A nanobody against Listeria alanine--tRNA ligase

The site on this Listeria alanine--tRNA ligase poses a mixed chemical problem. Its helices, strands and loop place small alanines and larger hydrophobic residues beside amides and charged groups. A binder has to cover nonpolar surface closely while finding partners for any polar atoms it takes away from water.

The target sequence, possibly one domain of the enzyme: MPQKIEQLQQELRDIRRENDSLQAKLASAASDDIFSSAEEIDGIKVIHKQVNAKDMASLRQFADNWKDKKIGGVLVLGAVSDEKVNLIAAVSKDAIEQNLHAGKIIKEVAALCGGNGGGKPDLAQAGGKNPDQLAAALNAVPSIVQKLK

The starting nanobody: QVQLVESGGGSVQAGGSLRLSCAASGNPLIVFTMGWFRQGPGKEREGVASISPRPFLIYYTDSVKGRFTISQDNAKNTIYLQMNSLKPEDTAMYFCAGSRNLLRPTLSPKDYDYWGRGTQVTVSS

Predicted structure:
């Protein structure tokens, strides 16, 4: 009787729906935690943090959320996945008017991780070969922002 | 049953680097919040770094920020701690720990269910 198969298929859909809802709530809480870590460098909010992201698409989602919340300033996120470094930088309009450029920032950060990258003034991506250097690269972000201001 | 085995400890001069590994067996690491802890001579066990599979969070204790990097290799079911610019105060027994029930990283040892036996790190002047 195929009624058992239909019941199992419905249960699977229900569980997937609950899982998606819980994941969305956890992702929202993670964004709030990450974005509250901003420090001020010469009046500019700077977030420079490692996150547990599996790929560049996940990092891009954080950058989009950051832009939507209009926090302002500079965002630099790095992640290590499968012995590679993924990096993303985002810069608000107000910070661009103060001569900051996401592409220039990410290029310098990526060089510290044995990589390269670039992009537009408001958003840029990069990769790196040396995950062992990510902590130092992210720690350098405030100095890089001051230098390129 | 989850088993955690640390490796990569040793002796190094100040300013040097070490990479610790924690190999997990029994369950995939993607279902655990994982942490690195350390215990120095005569001190309590303290949290060093912690990584959550969701929601993308990583925490470090302040004294290691900028010097240590936690990372994960899901294919090898292994967590790493890269330790750069080591100082004598980093000398300790380092432990890997895991929890199924945590939703975010924590540096509190009492929140963790599974523990490795530890690997010794000694940093000389």
């Amino acid at each position: 009787m195929p009624q058992k198969i239909e019941q199992l298929q419905q249960e699977l859909r229900d569980i997937r729906r609950e899982n998606d809802s819980l994941q969305a709530k956890l992702a929202s809480a993670a964004s709030d935690d990450i974005f509250s870590s901003a420090e001020e460098i010469d009046g500019i909010k700077v977030i420079h943090k490692q996150v547990n992201a599996k790929d560049m698409a996940s990092l891009r989602q954080f950058a989009d959320n950051w832009k939507d919340k209009k926090i302002g300033g500079v965002l630099v996120l790095g992640a290590v996945s499968d012995e590679k470094v993924n990096l993303i930088a985002a810069v608000s309009k107000d910070a661009i008017e103060q001569n900051l450029h996401a592409g220039k920032i990410i290029k310098e950060v990526a060089a510290l991780c044995g990589g390269n990258g670039g992009g537009k003034p408001d958003l840029a991506q990069a990769g790196g070969k040396n995950p062992d250097q990510l902590a130092a690269a992210l720690n350098a972000v405030p100095s890089i922002v001051q230098k390129l201001k | 049953q989850v088993q955690l085995v640390e490796s990569g400890g040793g002796s190094v001069q100040a300013g040097g680097s070490l990479r610790l590994s924690c190999a997990a067996s029994g369950n995939p690491l993607i279902v655990f919040t994982m942490g690195w802890f350390r215990q120095g001579p005569g001190k309590e066990r303290e949290g060093v770094a912690s990584i959550s599979p969701r929601p993308f969070l990583i925490y470090y204790t302040d004294s290691v920020k900028g010097r240590f990097t936690i990372s994960q290799d899901n294919a090898k079911n292994t967590i790493y701690l890269q330790m750069n610019s080591l100082k004598p105060e980093d000398t300790a027994m380092y432990f890997c720990a895991g929890s199924r029930n945590l939703l975010r990283p924590t540096l509190s040892p009492k929140d963790y269910d599974y523990w490795g036996r530890g690997t010794q790190v000694t940093v000389s002047s």

Every structure here is computed, and each statement about binding comes from a prediction of the interface, with nothing measured. Numbering runs sequentially along each chain, without an antibody scheme. The starting nanobody, for which no reliable pose is found, is the initial working design.

If the binder undergoes two replacements, leucine in place of Phe56 in CDR2 and tyrosine in place of Arg104 in CDR3, its complex is predicted to form less readily. The pair removes an aromatic ring from one loop and a charge from the other. Neither version docks reliably, so contacts cannot explain the decline.

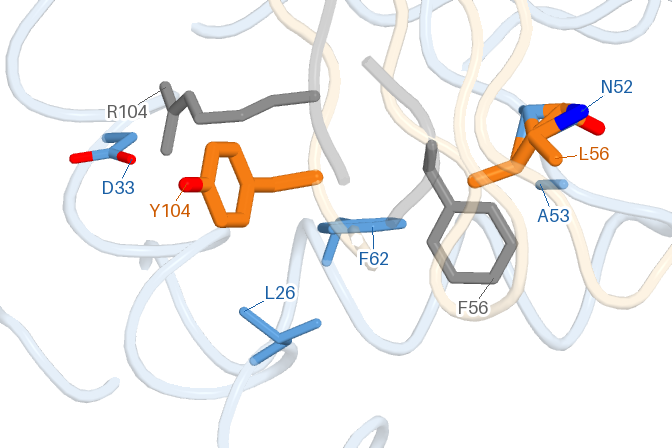
Leucine in place of Phe56 and tyrosine in place of Arg104 near target Leu26, Asp33 and Phe62, with old side chains gray, new ones orange and target residues blue. Throughout, dashed lines are the polar contacts of just the one model drawn; a bond that most other predictions lack is treated as absent in the text.

The computed verdict on arginine in place of the binder's Tyr59, in CDR2, and lysine in place of Arg104 is reduced binding. Lysine keeps the charge and arginine adds another, but the pose stays uncertain and the cause is unclear.

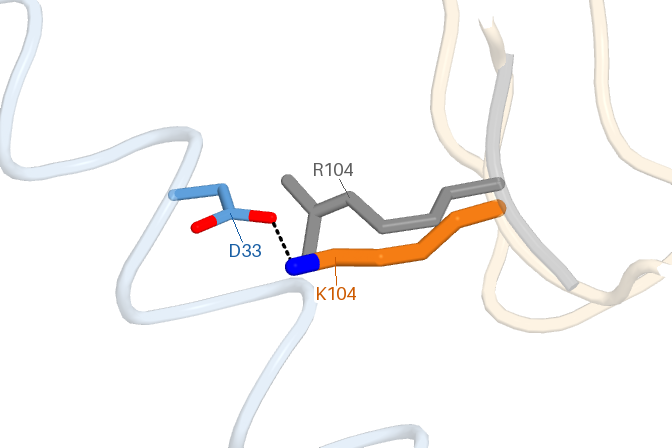
Lysine in place of Arg104, shown with target Asp33.

If the binder is given asparagine in place of Arg54 and serine in place of Ile58, both in CDR2, it is expected to bind worse. Both side chains become smaller and neutral polar, with no dependable pose to show what that costs.

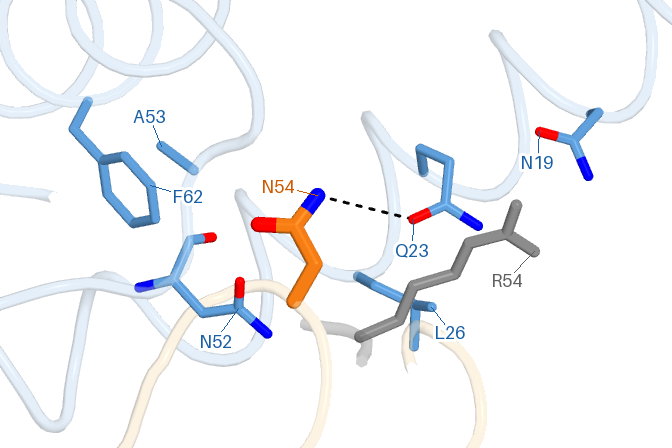
Asparagine in place of Arg54, with target Gln23, Leu26 and Asn52.

With tryptophan in place of the binder's Phe56 and serine in place of Ile58, the modelled complex forms less readily. The larger ring, paired with this smaller neighbor, still yields no settled pose. The starting sequence remains the working design.

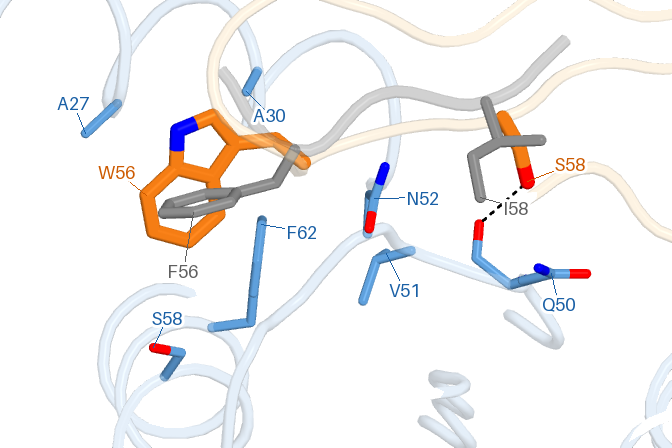
Tryptophan in place of Phe56 and serine in place of Ile58, with target Ala30, Val51 and Phe62.

The predicted verdict on phenylalanine in place of the binder's Pro55 and tyrosine in place of Phe56, both in CDR2, is greatly improved binding. A well-defined pose appears. Phe55 lies against the target's helical Leu26, Ala29 and Ala30. Tyr56 rests on target Leu26, Ala27, Ala30, Ala53 and Phe62, hydrogen-bonds to Gln23, and pairs its backbone with that of Asn52.

Alanines leave room for broad rings to approach a helix, which plausibly suits this pair, and removing proline also frees the backbone. The contributions cannot be separated, and both replacements enter the working design.

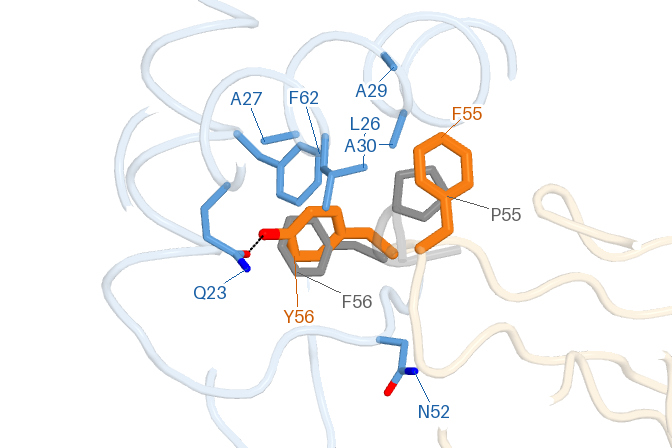
Phenylalanine in place of Pro55 and tyrosine in place of Phe56, with target Gln23, Leu26, Ala30 and Phe62.

If the binder is given alanine in place of Pro53, in CDR2, and lysine in place of Tyr56, it is expected to bind far worse. The pose becomes unreliable. Pro53 only grazes target Asn52 in the working design, whereas Tyr56 covers a largely nonpolar patch that a flexible, charged lysine probably suits poorly. Losing the proline's rigidity may also matter.

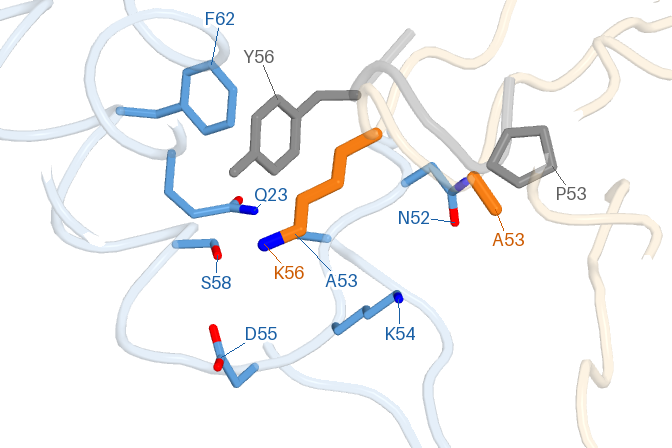
Alanine in place of Pro53 and lysine in place of Tyr56, laid onto the earlier pose near target Gln23, Asn52 and Phe62.

If the binder undergoes a change to tyrosine in place of Ile58 and phenylalanine in place of Tyr59, its complex is predicted to form much less readily. Ile58 ordinarily lies along target Gln50, Val51 and Asn52, with a backbone hydrogen bond to Lys49, while Tyr59 hydrogen-bonds to target Asp33. The variant has no trustworthy pose. A ring at 58 may crowd the strand, and phenylalanine lacks the hydroxyl for that bond to aspartate.

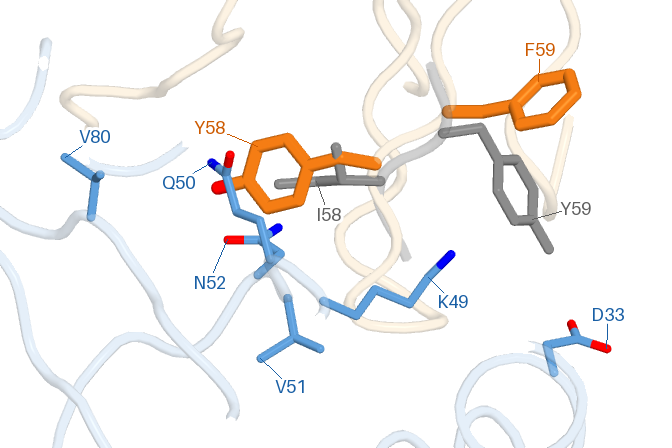
Tyrosine in place of Ile58 and phenylalanine in place of Tyr59, with target Asp33, Lys49 and Val51.

The modelled verdict on phenylalanine in place of the binder's Ile30, in CDR1, and threonine in place of Arg104 is reduced binding. Ile30's faint contact with target Lys54 and Arg104's salt bridge to target Asp33 both disappear, and Phe55 leaves target Ala30. Threonine is short and uncharged, so the missing bridge is a plausible cause. A new bridge from binder Arg19 to target Glu83 does not make up the difference.

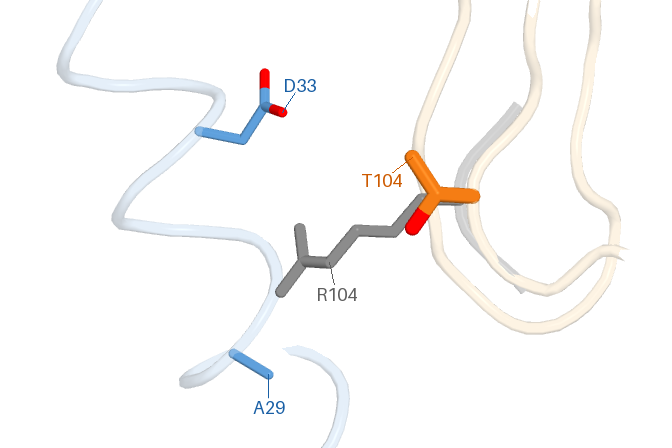
Threonine in place of Arg104, with target Ala29 and Asp33.

If the binder is given leucine in place of Ile30 and aspartate in place of Phe55, it is predicted to bind far worse. Leu30 makes no lasting contact. Asp55 forms a backbone hydrogen bond with target Asn52 but gives up the ring's cover of Leu26, Ala29 and Ala30, a surface with little to offer a carboxylate. Binder Ile58, Gly66 and Gln72 lose their hydrogen bonds to target Lys49, Ala136 and Asn52, respectively. This suggests a wider shift, despite a new salt bridge from binder Lys76 to target Glu83.

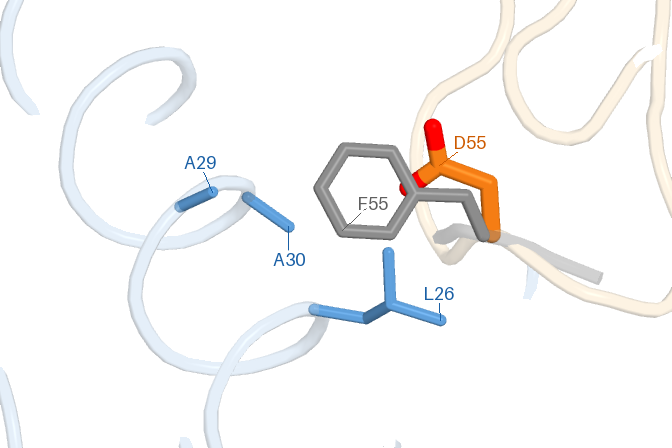
Aspartate in place of Phe55, with target Leu26, Ala29 and Ala30.

With methionine in place of the binder's Tyr59 and tyrosine in place of Arg104, the computed complex forms much less readily. Both original residues engage target Asp33, one by hydrogen bond and one by salt bridge. Removing them together may leave that carboxylate poorly paired, and no reliable pose remains.

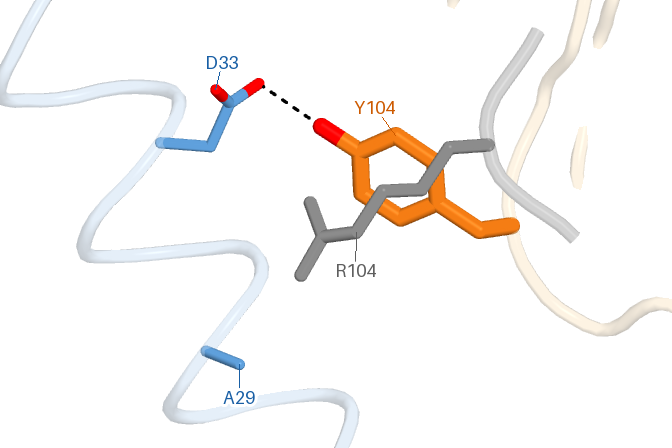
Tyrosine in place of Arg104, with target Ala29 and Asp33.

The predicted verdict on lysine in place of the binder's Tyr56 and phenylalanine in place of Ile58 is sharply reduced binding. The pose is again uncertain. One replacement puts charge where a ring meets target Ala30 and Phe62, and the other adds bulk beside target Val51. Each position has already fared badly with such a change, though never alone.

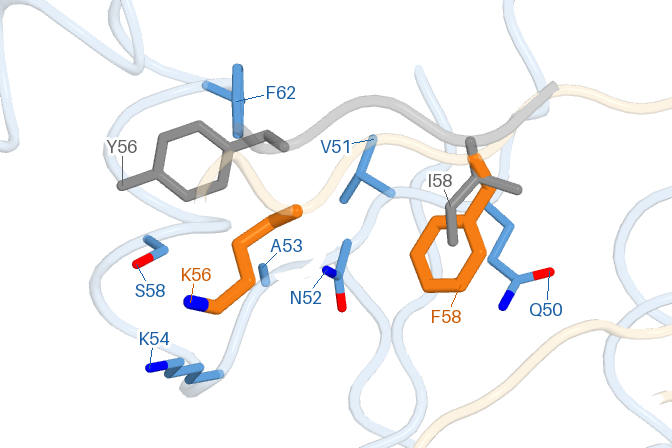
Lysine in place of Tyr56 and phenylalanine in place of Ile58, laid onto the earlier pose near target Val51, Asn52 and Phe62.

If the binder is given phenylalanine in place of Leu57, in CDR2, and proline in place of Ile58, it is expected to bind far worse, with no dependable pose. Leu57 fits against target Ala30, Asp33 and Ile34, where a ring may be too large. Proline has no amide hydrogen and restricts the backbone, which could disrupt the hydrogen bond from position 58 to target Lys49.

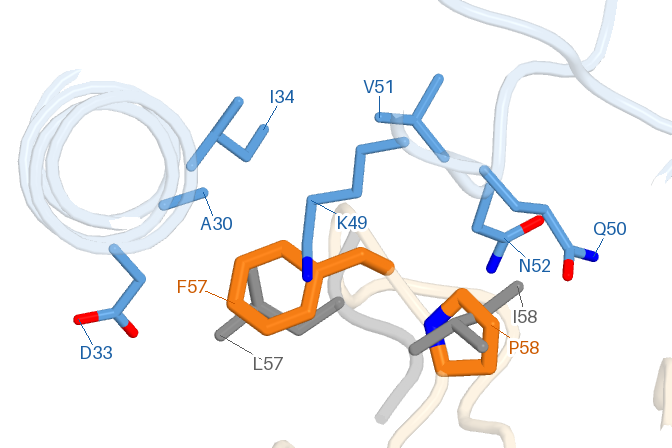
Phenylalanine in place of Leu57 and proline in place of Ile58, with target Ala30, Ile34 and Lys49.

If the binder undergoes two CDR1 replacements, isoleucine in place of Val31 and valine in place of Thr33, its complex is predicted to form more readily. Neither position touches the target steadily, before or after, so direct contacts do not explain the gain. The more hydrophobic pair may support CDR2 from within the binder. Phe55 gains a backbone hydrogen bond to target Asn52 while leaving Ala29. Both replacements join the working design, in which Tyr56 no longer bonds to target Gln23 and Tyr59 only brushes target Asp33 and Lys49.

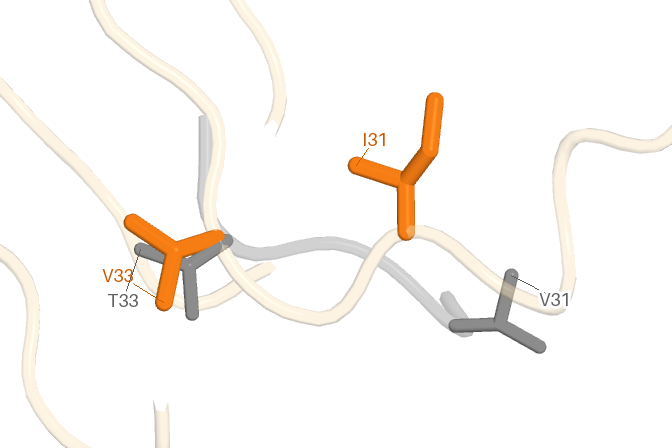
Isoleucine in place of Val31 and valine in place of Thr33, with the old binder laid onto the new pose and no target residue near enough to draw.

The computed verdict on arginine in place of the binder's Pro53 and valine in place of Phe55 is reduced binding. Arg53, like the proline, just reaches target Asn52. Val55 only skims Leu26 and Asn52, losing the packing on Leu26 and Ala30 and the backbone bond to Asn52. Valine is nonpolar but probably too short to stand in for the ring.

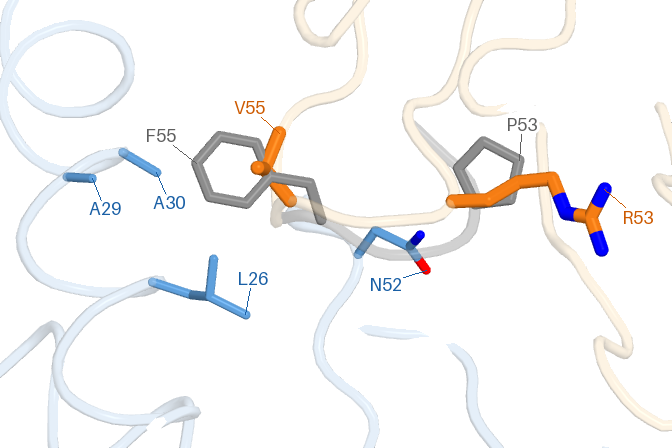
Arginine in place of Pro53 and valine in place of Phe55, with target Leu26, Ala30 and Asn52.

If the binder is given glutamine in place of Ile51, in CDR2, and leucine in place of Tyr59, it is predicted to bind far worse. Firm contact between position 51 and target Asn52 becomes marginal, Leu59 has no steady partner, and Ile58 loses its backbone bond to target Lys49. The loop seems to sit less well against the strand.

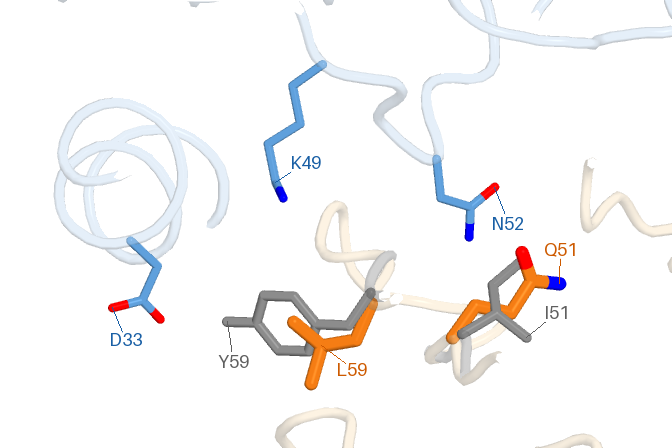
Glutamine in place of Ile51 and leucine in place of Tyr59, with target Asp33, Lys49 and Asn52.

With glutamine in place of the binder's Tyr56 and histidine in place of Leu57, the modelled complex forms much less readily and has no secure pose. The original pair covers target Ala30, Ile34 and Phe62. More polar side chains would probably pay to shed water there and find few hydrogen-bond partners.

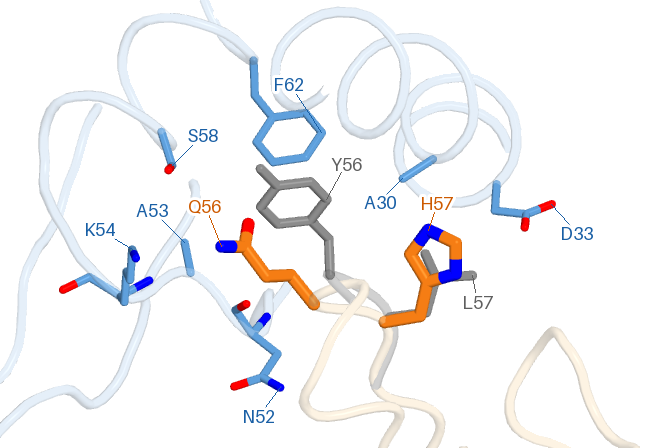
Glutamine in place of Tyr56 and histidine in place of Leu57, laid onto the earlier pose near target Ala30, Asp33 and Phe62.

The predicted verdict on tyrosine in place of the binder's Ile51 and leucine in place of Tyr59 is greatly reduced binding. Tyr51 keeps the packing on target Asn52, and Phe55 regains target Ala29, yet Leu59 is again out of contact and Ile58's bond to target Lys49 again breaks. The recurrence casts suspicion on Leu59 and suggests that Tyr59 matters more than its light contacts imply, although both replacements at 51 could also be harmful.

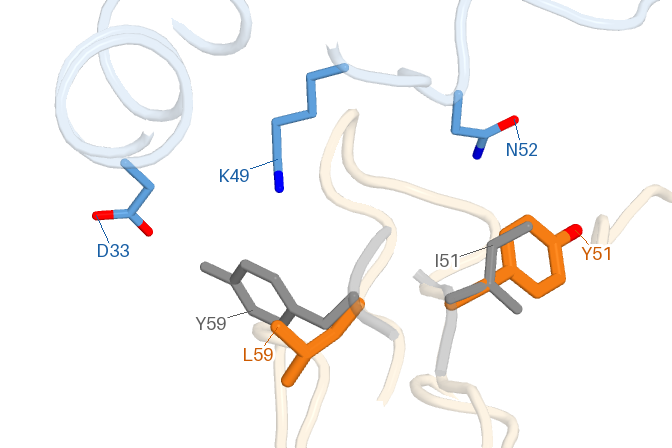
Tyrosine in place of Ile51 and leucine in place of Tyr59, with target Asp33, Lys49 and Asn52.

If the binder is given glycine in place of Tyr56 and leucine in place of Tyr59, it is expected to bind far worse. Glycine removes the ring lying on target Ala30 and Phe62 and likely loosens the backbone paired with Asn52. Unlike the other Leu59 variants, this one has no reliable pose at all.

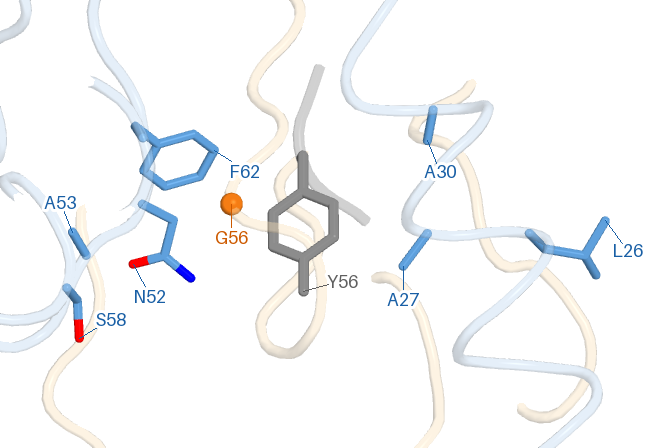
Glycine in place of Tyr56, with target Ala30, Asn52 and Phe62.

The best design overall carries Ile31, Val33, Phe55 and Tyr56. It has a confidently modelled interface and is predicted to bind far better than the start.

Its sequence: QVQLVESGGGSVQAGGSLRLSCAASGNPLIIFVMGWFRQGPGKEREGVASISPRFYLIYYTDSVKGRFTISQDNAKNTIYLQMNSLKPEDTAMYFCAGSRNLLRPTLSPKDYDYWGRGTQVTVSS

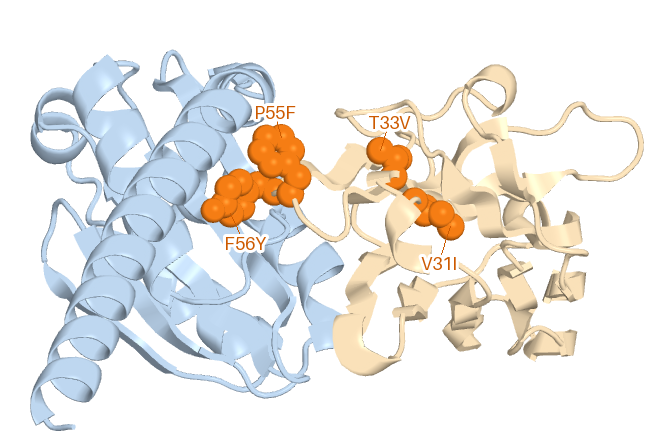
The whole final complex, with the target pale blue, the binder pale orange and side chains that differ from the start as orange spheres.

The predictions favor a binder whose CDR2 covers the target's nonpolar patch while hydrogen-bonding along the neighboring strand and loop. That means phenylalanine at binder position 55 over target Leu26 and Ala30, tyrosine at 56 against Ala30 and Phe62, and medium-sized aliphatic residues at 57, beside Ile34, and at 58, along Gln50 to Asn52. The backbones of binder residues 52, 55 and 56 bond to target Asn52, and that of 58 to Lys49. Isoleucine at 51, tyrosine at 59 and Arg104, which bridges to target Asp33, are worth keeping, as is the hydrophobic pair at binder positions 31 and 33.

The framework extends the modelled interface, although no step varies it. Binder Tyr60 and Ile70 hydrogen-bond to target Gln50, and Gln72 to Asn52. Binder Ser71 meets target Val80, while Gly66, Thr69, Gln82 and Asn84 engage the target helix at Asp132, Ala135 and Ala136.

The predictions disfavor small or charged residues at binder positions 55 and 56, glutamine at 56, rings at 57 or 58, proline at 58, and the loss of Tyr59 or Arg104. All of these come from paired replacements, so each preference for a single position remains an inference.